# Nanobody replacements against V-set and transmembrane domain-containing protein 1

The target was V-set and transmembrane domain-containing protein 1 from Caniformia.

Target sequence: MLTEFLSLLCLGLSLGFEDEKKNETLPKPSFSALSSLVVGYRGNVTLRCQSHFQNVTFMLGKLQDSRYRQEQRSTGHKAEFLLTHLEPKDAGMYFCAYKTMVSQEWSGESEYLQLKVRDVHDGHGAMEGKN

Starting nanobody, numbered sequentially along the chain: QVQLQESGGGLVQAGGSLRLSCTYSGQTGNIVFVGWFRQAPGKERETVATIRIYLGTAQYADAVKGRFTISRDNAKDTVYLEMNSLKPEDTAVYYCASVKLLSAGTYRINWGQGTQVTVSS

The two are predicted to dock like this:
């Protein structure tokens, strides 16, 4: 509803977005795909996470799956997460964050990227599983 | 929609402790935050604490820092607020709310019904 949307905008300002700026926390990383976020059945995508700091640990997370986690230590400013053999179950909202050796806390979460995976493939091996 | 149910409120003496629970259910995918909010009679609803569901990162209002702790148990779809060193000014109805991402830049909030916390002097 429109009223709920306006309330959410106000709550967004009070739910910590401004507090992150004021508290001088680690700024959120930038997050992008190096190719399309709409991927064919069993296709691949590389997701890039970049921070302002070197020598950090990056993580890749998925909102709908709290058990999904990939981590990469980087000596530079970025990590690239190669996701392969993607199936429709791999679709969802992805994000990244980082932490330094000095901080015990994760940075702000990146913008969210919606990964979509088509359920149509070229038909190889689609006997009884053809839907 | 997300449904949220609070529990754990009650009457406690100043200096005492309470633990609030918020269990959420329904269409819970893409929840980014869960938070505790409070509203005292005649006052506006204010943020108490929030927790990001995936990473567990917490934020607190200044008035409760050091006394309150927010946490989550994702296996139980539950968020807790441990309230210590309670003061009469903490008396309020405490609400749990979820913030769900619908699409880029678009969020939806769902509220619980609230639980009363009364701190006697």
């Amino acid at each position: 509803m429109l009223t709920e949307f306006l309330s959410l905008l106000c709550l967004g300002l009070s739910l910590g977005f401004e507090d992150e700026k004021k508290n001088e926390t680690l700024p959120k990383p930038s997050f992008s795909a190096l190719s399309s976020l709409v991927v064919g059945y069993r296709g691949n995508v590389t997701l890039r996470c970049q921070s302002h700091f070197q020598n950090v640990t990056f993580m890749l997370g998925k909102l709908q799956d709290s058990r999904y986690r990939q981590e990469q230590r980087s000596t530079g400013h970025k990590a690239e997460f190669l996701l392969t053999h993607l199936e429709p179950k791999d679709a969802g909202m992805y994000f990244c964050a980082y932490k330094t050796m000095v901080s015990q806390e994760w940075s702000g979460e990146s913008e969210y990227l919606q990964l979509k995976v088509r359920d149509v493939h070229d038909g190889h091996g689609a006997m009884e599983g053809k839907n | 929609q997300v449904q949220l149910q609070e529990s754990g409120g009650g009457l406690v003496q100043a200096g005492g402790s309470l633990r609030l629970s918020c269990t959420y259910s329904g269409q819970t995918g893409n929840i980014v935050f869960v938070g505790w909010f409070r509203q005292a009679p005649g006052k506006e609803r204010e943020t108490v604490a929030t927790i990001r569901i995936y990473l567990g990162t917490a934020q607190y209002a200044d008035a409760v820092k050091g006394r309150f702790t927010i946490s989550r148990d994702n296996a139980k779809d539950t968020v807790y607020l441990e309230m210590n060193s309670l003061k009469p000014e903490d008396t309020a109805v405490y609400y749990c709310a979820s913030v769900k991402l619908l699409s880029a830049g678009t969020y939806r909030i769902n509220w619980g019904q609230g639980t009363q916390v009364t701190v006697s002097s």

Every structure and binding outcome here was computed, not measured in an experiment.

## CDR1, CDR3 and their neighbours in CDR2

The first candidate carried Phe33Lys + Val99Lys + Ser103Thr. Phe33 in CDR1 had grazed target Leu15, Val99 in CDR3 had packed against it, and Ser103 had no stable contact. The candidate was predicted to bind more tightly and became the baseline for further replacements. In a shifted pose, both lysines packed on target Phe17 and formed salt bridges with Glu20, while Thr103 stayed clear. Binder Phe37 also reached target Gly16 and Phe17, although binder Arg52 lost its polar links to target Glu109 and Tyr112. Lysine's greasy stem and charged tip plausibly suited an aromatic ring beside an acid, but neither lysine was tested alone.

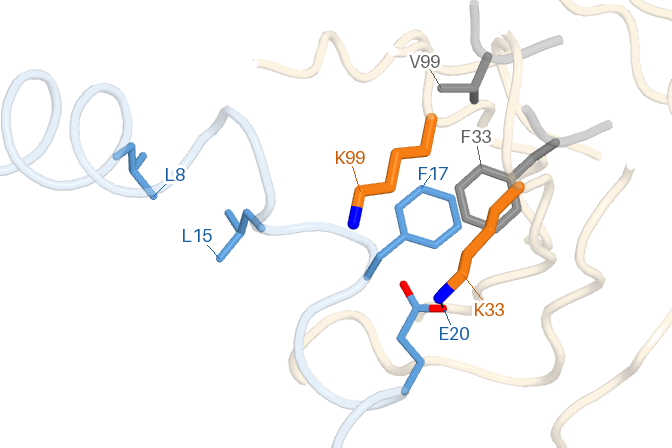
Phe33Lys and Val99Lys with target Leu15, Phe17 and Glu20, showing old side chains in gray, new ones in orange and target residues in blue. Each close-up shows one of several predicted models, with close polar atoms joined by dashes; the text counts only contacts that most of the models share.

Tyr54Ile changed a CDR2 residue that packed on target Met59, Lys62, Ser66 and Phe95 and hydrogen-bonded to the Tyr68 backbone. Predicted binding was about the same, and the baseline stood. Isoleucine lay against target Leu63, Ser66 and Phe95, suggesting that compact hydrophobic packing could substitute for the ring and its hydrogen bond.

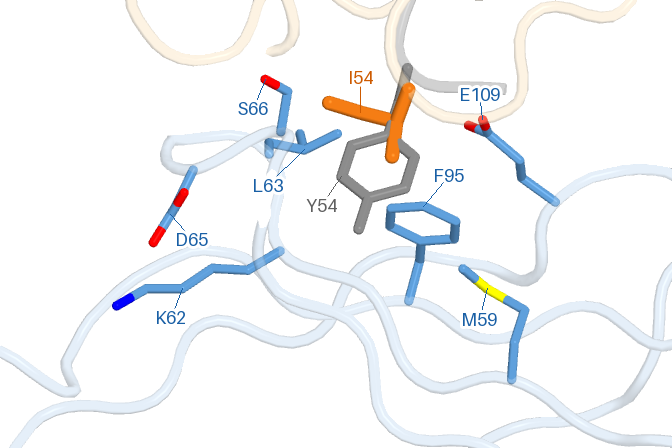
Tyr54Ile with target Met59, Lys62, Leu63, Ser66 and Phe95.

Next came Lys33His + Arg52Asn + Ala104Trp. Lys33 had engaged target Phe17 and Glu20, Arg52 had paired with Glu24 and packed on Glu109, and Ala104 had brushed Met93 and Tyr112. This candidate was predicted to bind more weakly and was dropped. It could not be placed reliably on the target. Lost positive charge or crowding by tryptophan were possible causes.

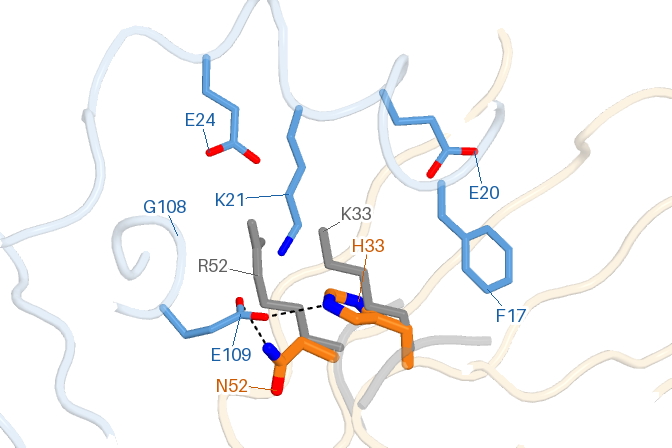
Lys33His and Arg52Asn with target Phe17, Glu20, Glu24 and Glu109.

Val34Ile enlarged a CDR1 side chain that only skimmed target Phe17. The prediction hardly moved, so valine stayed. Isoleucine touched the ring just as lightly, its extra carbon apparently finding nothing to fill.

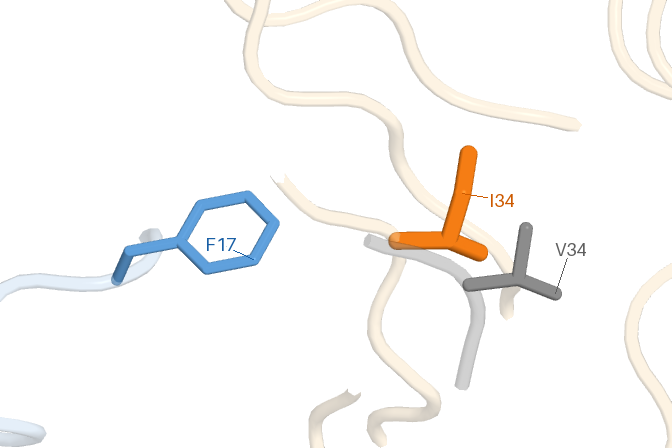
Val34Ile beside target Phe17.

In Lys33Leu + Arg52Asn + Ser98Phe, the replacements removed the salt bridges from Lys33 to target Glu20 and from Arg52 to target Glu24, along with a CDR3 serine that grazed target Phe17. The combination was predicted to bind much more weakly and was discarded. No dependable pose emerged. Leucine could not pair with an acid, and phenylalanine may have been too bulky, but the shared Arg52Asn meant that neither setback could be pinned on position 33.

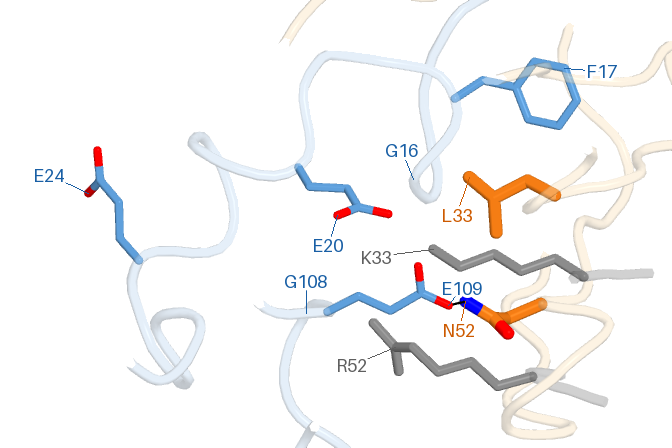
Lys33Leu and Arg52Asn with target Phe17, Glu20, Glu24 and Glu109.

Ala104Pro altered the CDR3 alanine that lightly touched target Met93 and Tyr112. Predicted to bind more tightly, it became the baseline. Proline packed on both residues and on target Gln114, though binder Gln59 lost contact with target Asn23. The compact ring probably filled a shallow, largely hydrophobic patch and may also have stiffened the loop.

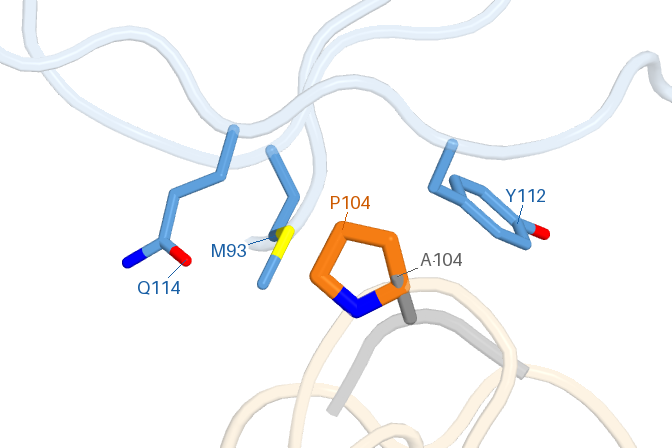
Ala104Pro with target Met93, Tyr112 and Gln114.

Gly35Arg added a long, charged side chain where CDR1 had only brushed target Phe17. Binding was predicted to be essentially unchanged, and glycine was retained. Arginine packed on Phe17, hydrogen-bonded to the target Gly16 backbone and formed a salt bridge with target Asp19, while binder Thr50 lost its packing on Phe17. That trade, or the cost of stripping water from charged groups, may have offset the new contacts.

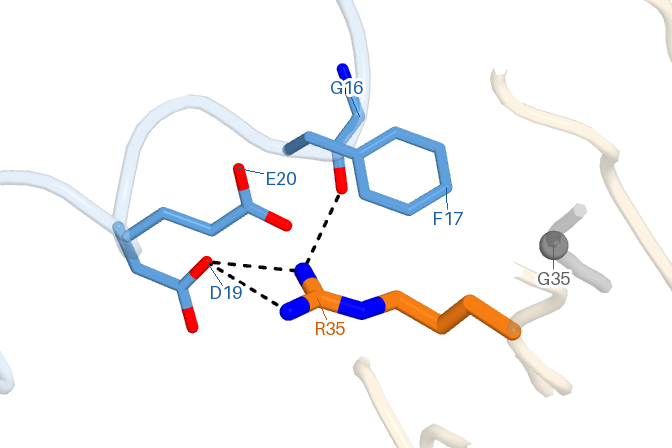
Gly35Arg with target Gly16, Phe17, Asp19 and Glu20.

## CDR2 and the residues around the target's Phe95, Met93 and Phe17

Gly29Tyr + Tyr54Ser + Leu55Asn changed a CDR1 glycine that skimmed target Gln64 and two CDR2 residues that both packed on target Met59 and Phe95. Tyr54 had also reached target Gly61, Lys62, Ser66 and the Tyr68 backbone, and Leu55 had met Trp106 and Glu109. The candidate was predicted to bind far more weakly and was set aside. Its placement was uncertain. Small polar side chains probably covered the hydrophobic strand surface poorly, although the new tyrosine could also have interfered.

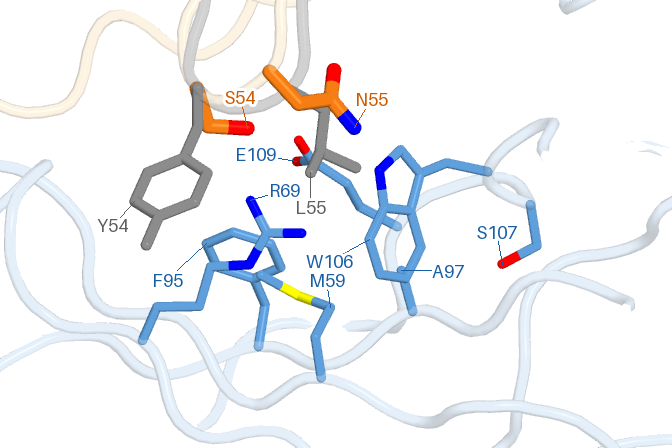
Tyr54Ser and Leu55Asn, laid onto the earlier design's pose, with target Met59, Phe95, Trp106 and Glu109.

Thr103Ser restored the starting residue at a CDR3 position that now grazed target Met93. It made no appreciable difference to predicted binding, and threonine remained. Serine made the same faint contact, suggesting that Ser103Thr had contributed little to the first candidate.

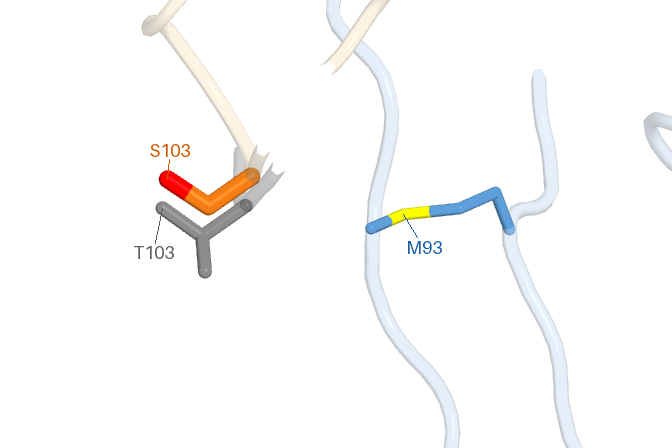
Thr103Ser beside target Met93.

Thr57Ile replaced a CDR2 threonine in marginal contact with target Trp106. Predicted binding stayed level, leaving the baseline in place. Isoleucine packed on Trp106, binder Thr47 gained a hydrogen bond to the target Gly16 backbone, and binder Arg52 paired with target Glu109. Binder Leu55 lost its packing on Glu109, however, so the contacts seemed to be redistributed without net benefit.

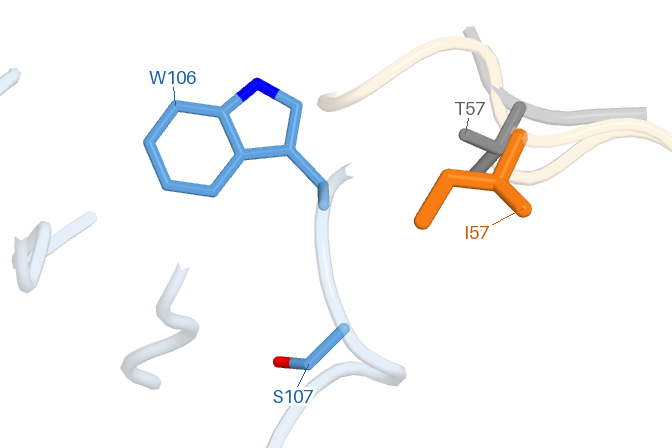
Thr57Ile with target Trp106 and Ser107.

Gly35Ser returned to the glycine at the edge of target Phe17. This candidate was predicted to bind about as tightly as the baseline and was not adopted. Serine packed on the ring, and binder Thr50 again lost that contact. With both a small and a large side chain, position 35 appeared to gain Phe17 at Thr50's expense.

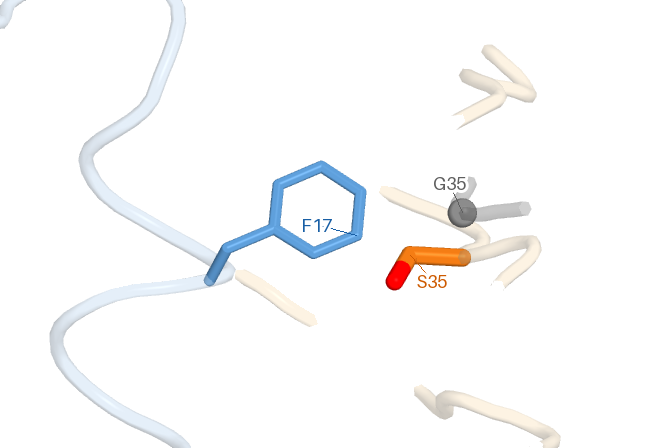
Gly35Ser beside target Phe17.

Arg52Ser shortened a CDR2 residue that, in this baseline, packed on target Glu109 without a salt bridge. The candidate was predicted to bind more tightly and was carried forward. Serine hydrogen-bonded to Glu109, and binder Thr57 gained a hydrogen bond to the target Trp106 backbone, while binder Phe37 lost contact with target Gly16. Removing a bulky, unpaired arginine may have let CDR2 settle against this target loop. It also suggested that lost charge at position 52 alone did not explain the earlier Arg52Asn combinations.

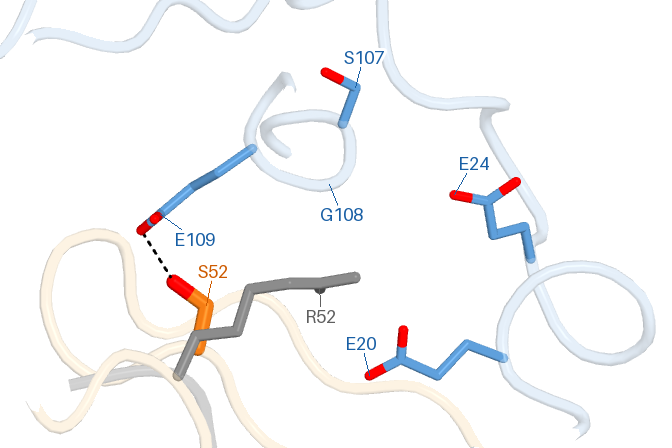
Arg52Ser with target Glu24, Ser107, Gly108 and Glu109.

Tyr54Ile + Gln59Asp followed. Tyr54 had been packing on target Ser66 and Phe95 and bonding to the Tyr68 backbone, while Gln59, also in CDR2, again rested on target Asn23. The pair was predicted to bind more tightly, and both replacements entered the baseline. Ile54 packed on target Leu63 and Phe95. Asp59 packed on target Asn23 and Glu24 and hydrogen-bonded to the Thr25 backbone, a role suited to a short carboxylate. Binder Thr57, Lys99 and Thr106 gained packing, while Asn30, Thr47 and Leu55 lost some contacts. Tyr54Ile had been neutral alone, which pointed toward Asp59, but the baseline had since changed and the two may have cooperated.

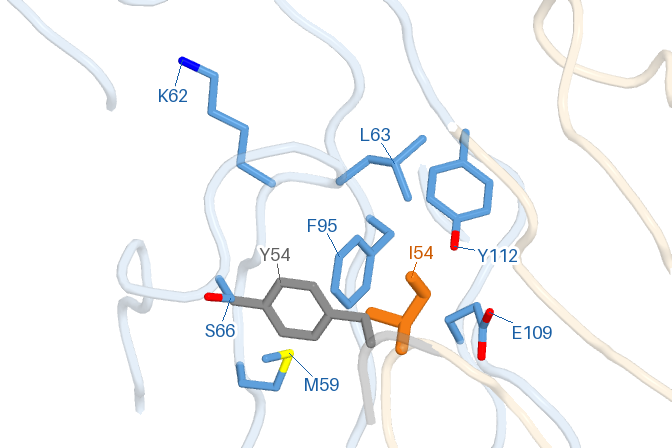
Tyr54Ile with target Leu63, Ser66 and Phe95.

## The loops facing target Leu13 to Leu15 and Glu109

Thr28Val + Gly105Thr + Tyr107Ser spanned CDR1 and CDR3. Thr28 had no lasting contact, and Gly105 grazed target Ser14, Leu15 and Glu111. Tyr107 packed on Leu15, hydrogen-bonded to Glu111 and made a backbone-to-backbone hydrogen bond with Ser14. This candidate was predicted to bind much more weakly and was not kept. The pose shifted, and none of the new residues held a stable contact. Binder Thr57 let go of target Ser107, and binder Asp59 of target Glu24. Losing the tyrosine was a likely cause, though replacing a flexible glycine could also have distorted CDR3.

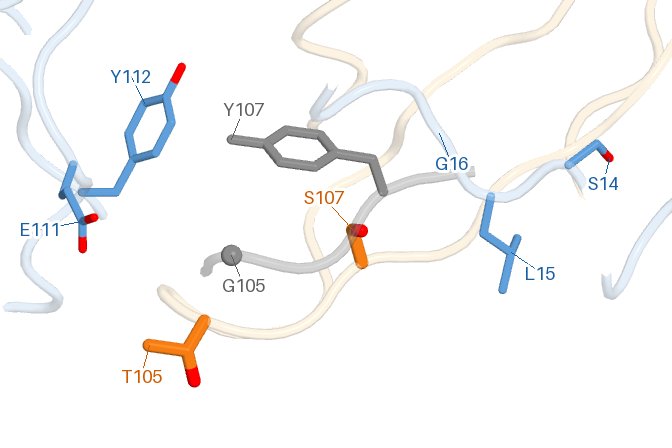
Tyr107Ser and Gly105Thr with target Ser14, Leu15 and Glu111.

Asn30Met + Leu55Lys + Thr106Lys touched all three loops. Asn30 had packed on target Leu63 and hydrogen-bonded to Gln64, Leu55 had lain against Phe95 and Glu109, and Thr106 against Leu13. The candidate was rejected, as it was predicted to bind far more weakly. No trustworthy pose was found. The replacements put charges where hydrophobic target residues had been covered and removed a hydrogen-bonding amide, any of which might have mattered.

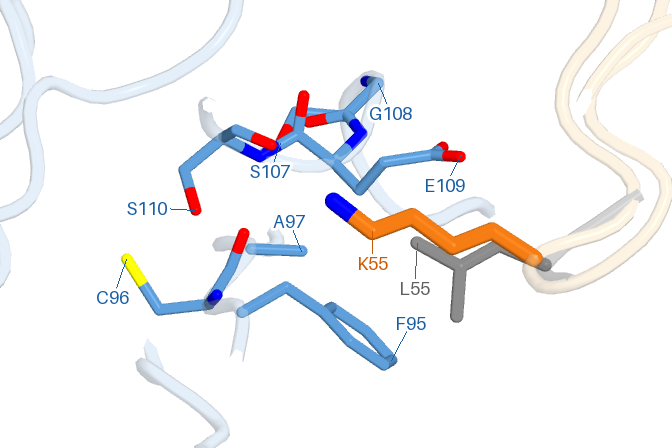
Leu55Lys, laid onto the earlier design's pose, with target Phe95, Ala97 and Glu109.

Ser52Thr + Leu55Asn changed the serine bonded to target Glu109 and the leucine packed on target Phe95 and Glu109. It was predicted to bind much more weakly, so the baseline stood. The complex again lacked a reliable pose. Since threonine kept a hydroxyl, suspicion fell mainly on the loss of leucine, although an added methyl at position 52 could have caused crowding.

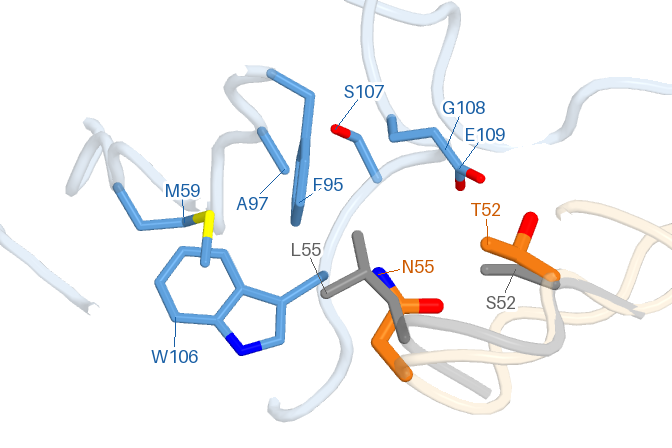
Leu55Asn and Ser52Thr, laid onto the earlier design's pose, with target Phe95, Trp106 and Glu109.

## The complex and the target's preferences

The best design carried Phe33Lys + Arg52Ser + Tyr54Ile + Gln59Asp + Val99Lys + Ser103Thr + Ala104Pro. It was predicted to bind far more tightly than the starting nanobody, with a confidently modelled interface.

Final sequence: QVQLQESGGGLVQAGGSLRLSCTYSGQTGNIVKVGWFRQAPGKERETVATISIILGTADYADAVKGRFTISRDNAKDTVYLEMNSLKPEDTAVYYCASKKLLTPGTYRINWGQGTQVTVSS

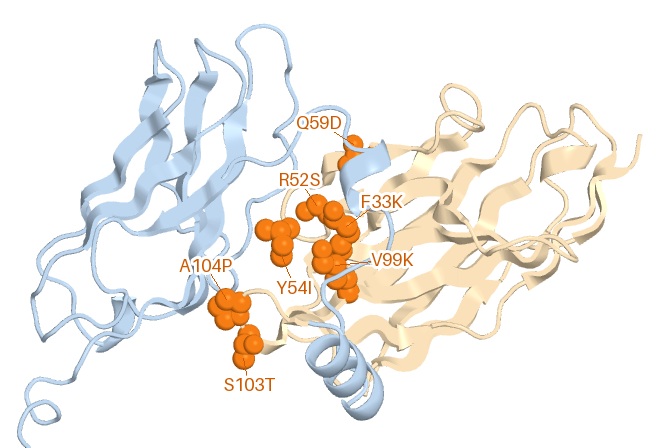
The whole final complex, with the target in pale blue, the binder in pale orange and side chains that differ from the start as orange spheres.

The predictions favored lysines at binder positions 33 and 99, packing on target Phe17 and pairing with Glu20, with binder Phe37, Thr50, Ala97 and Ile109 also surrounding that ring. On the target's hydrophobic face, they favored leucine at 55 and isoleucine or tyrosine at 54 against Phe95, plus Leu101 and compact Pro104 against Met93 and Tyr112. Short polar residues suited the loop contacts: binder Ser52 with target Glu109, Thr57 with the Trp106 and Ser107 backbone, Asp59 with the Thr25 backbone, and Asn30 with Gln64. Binder Tyr107 supplied a ring for target Leu15 and hydrogen bonds to Ser14 and Glu111.

The predictions argued against polar or charged residues at 55, giving up Lys33, and remodelling Gly105 and Tyr107, though each warning came only from combined replacements. The side chains tried singly at 34, 35, 57 and 103 brought no predicted gain, even when they added contacts.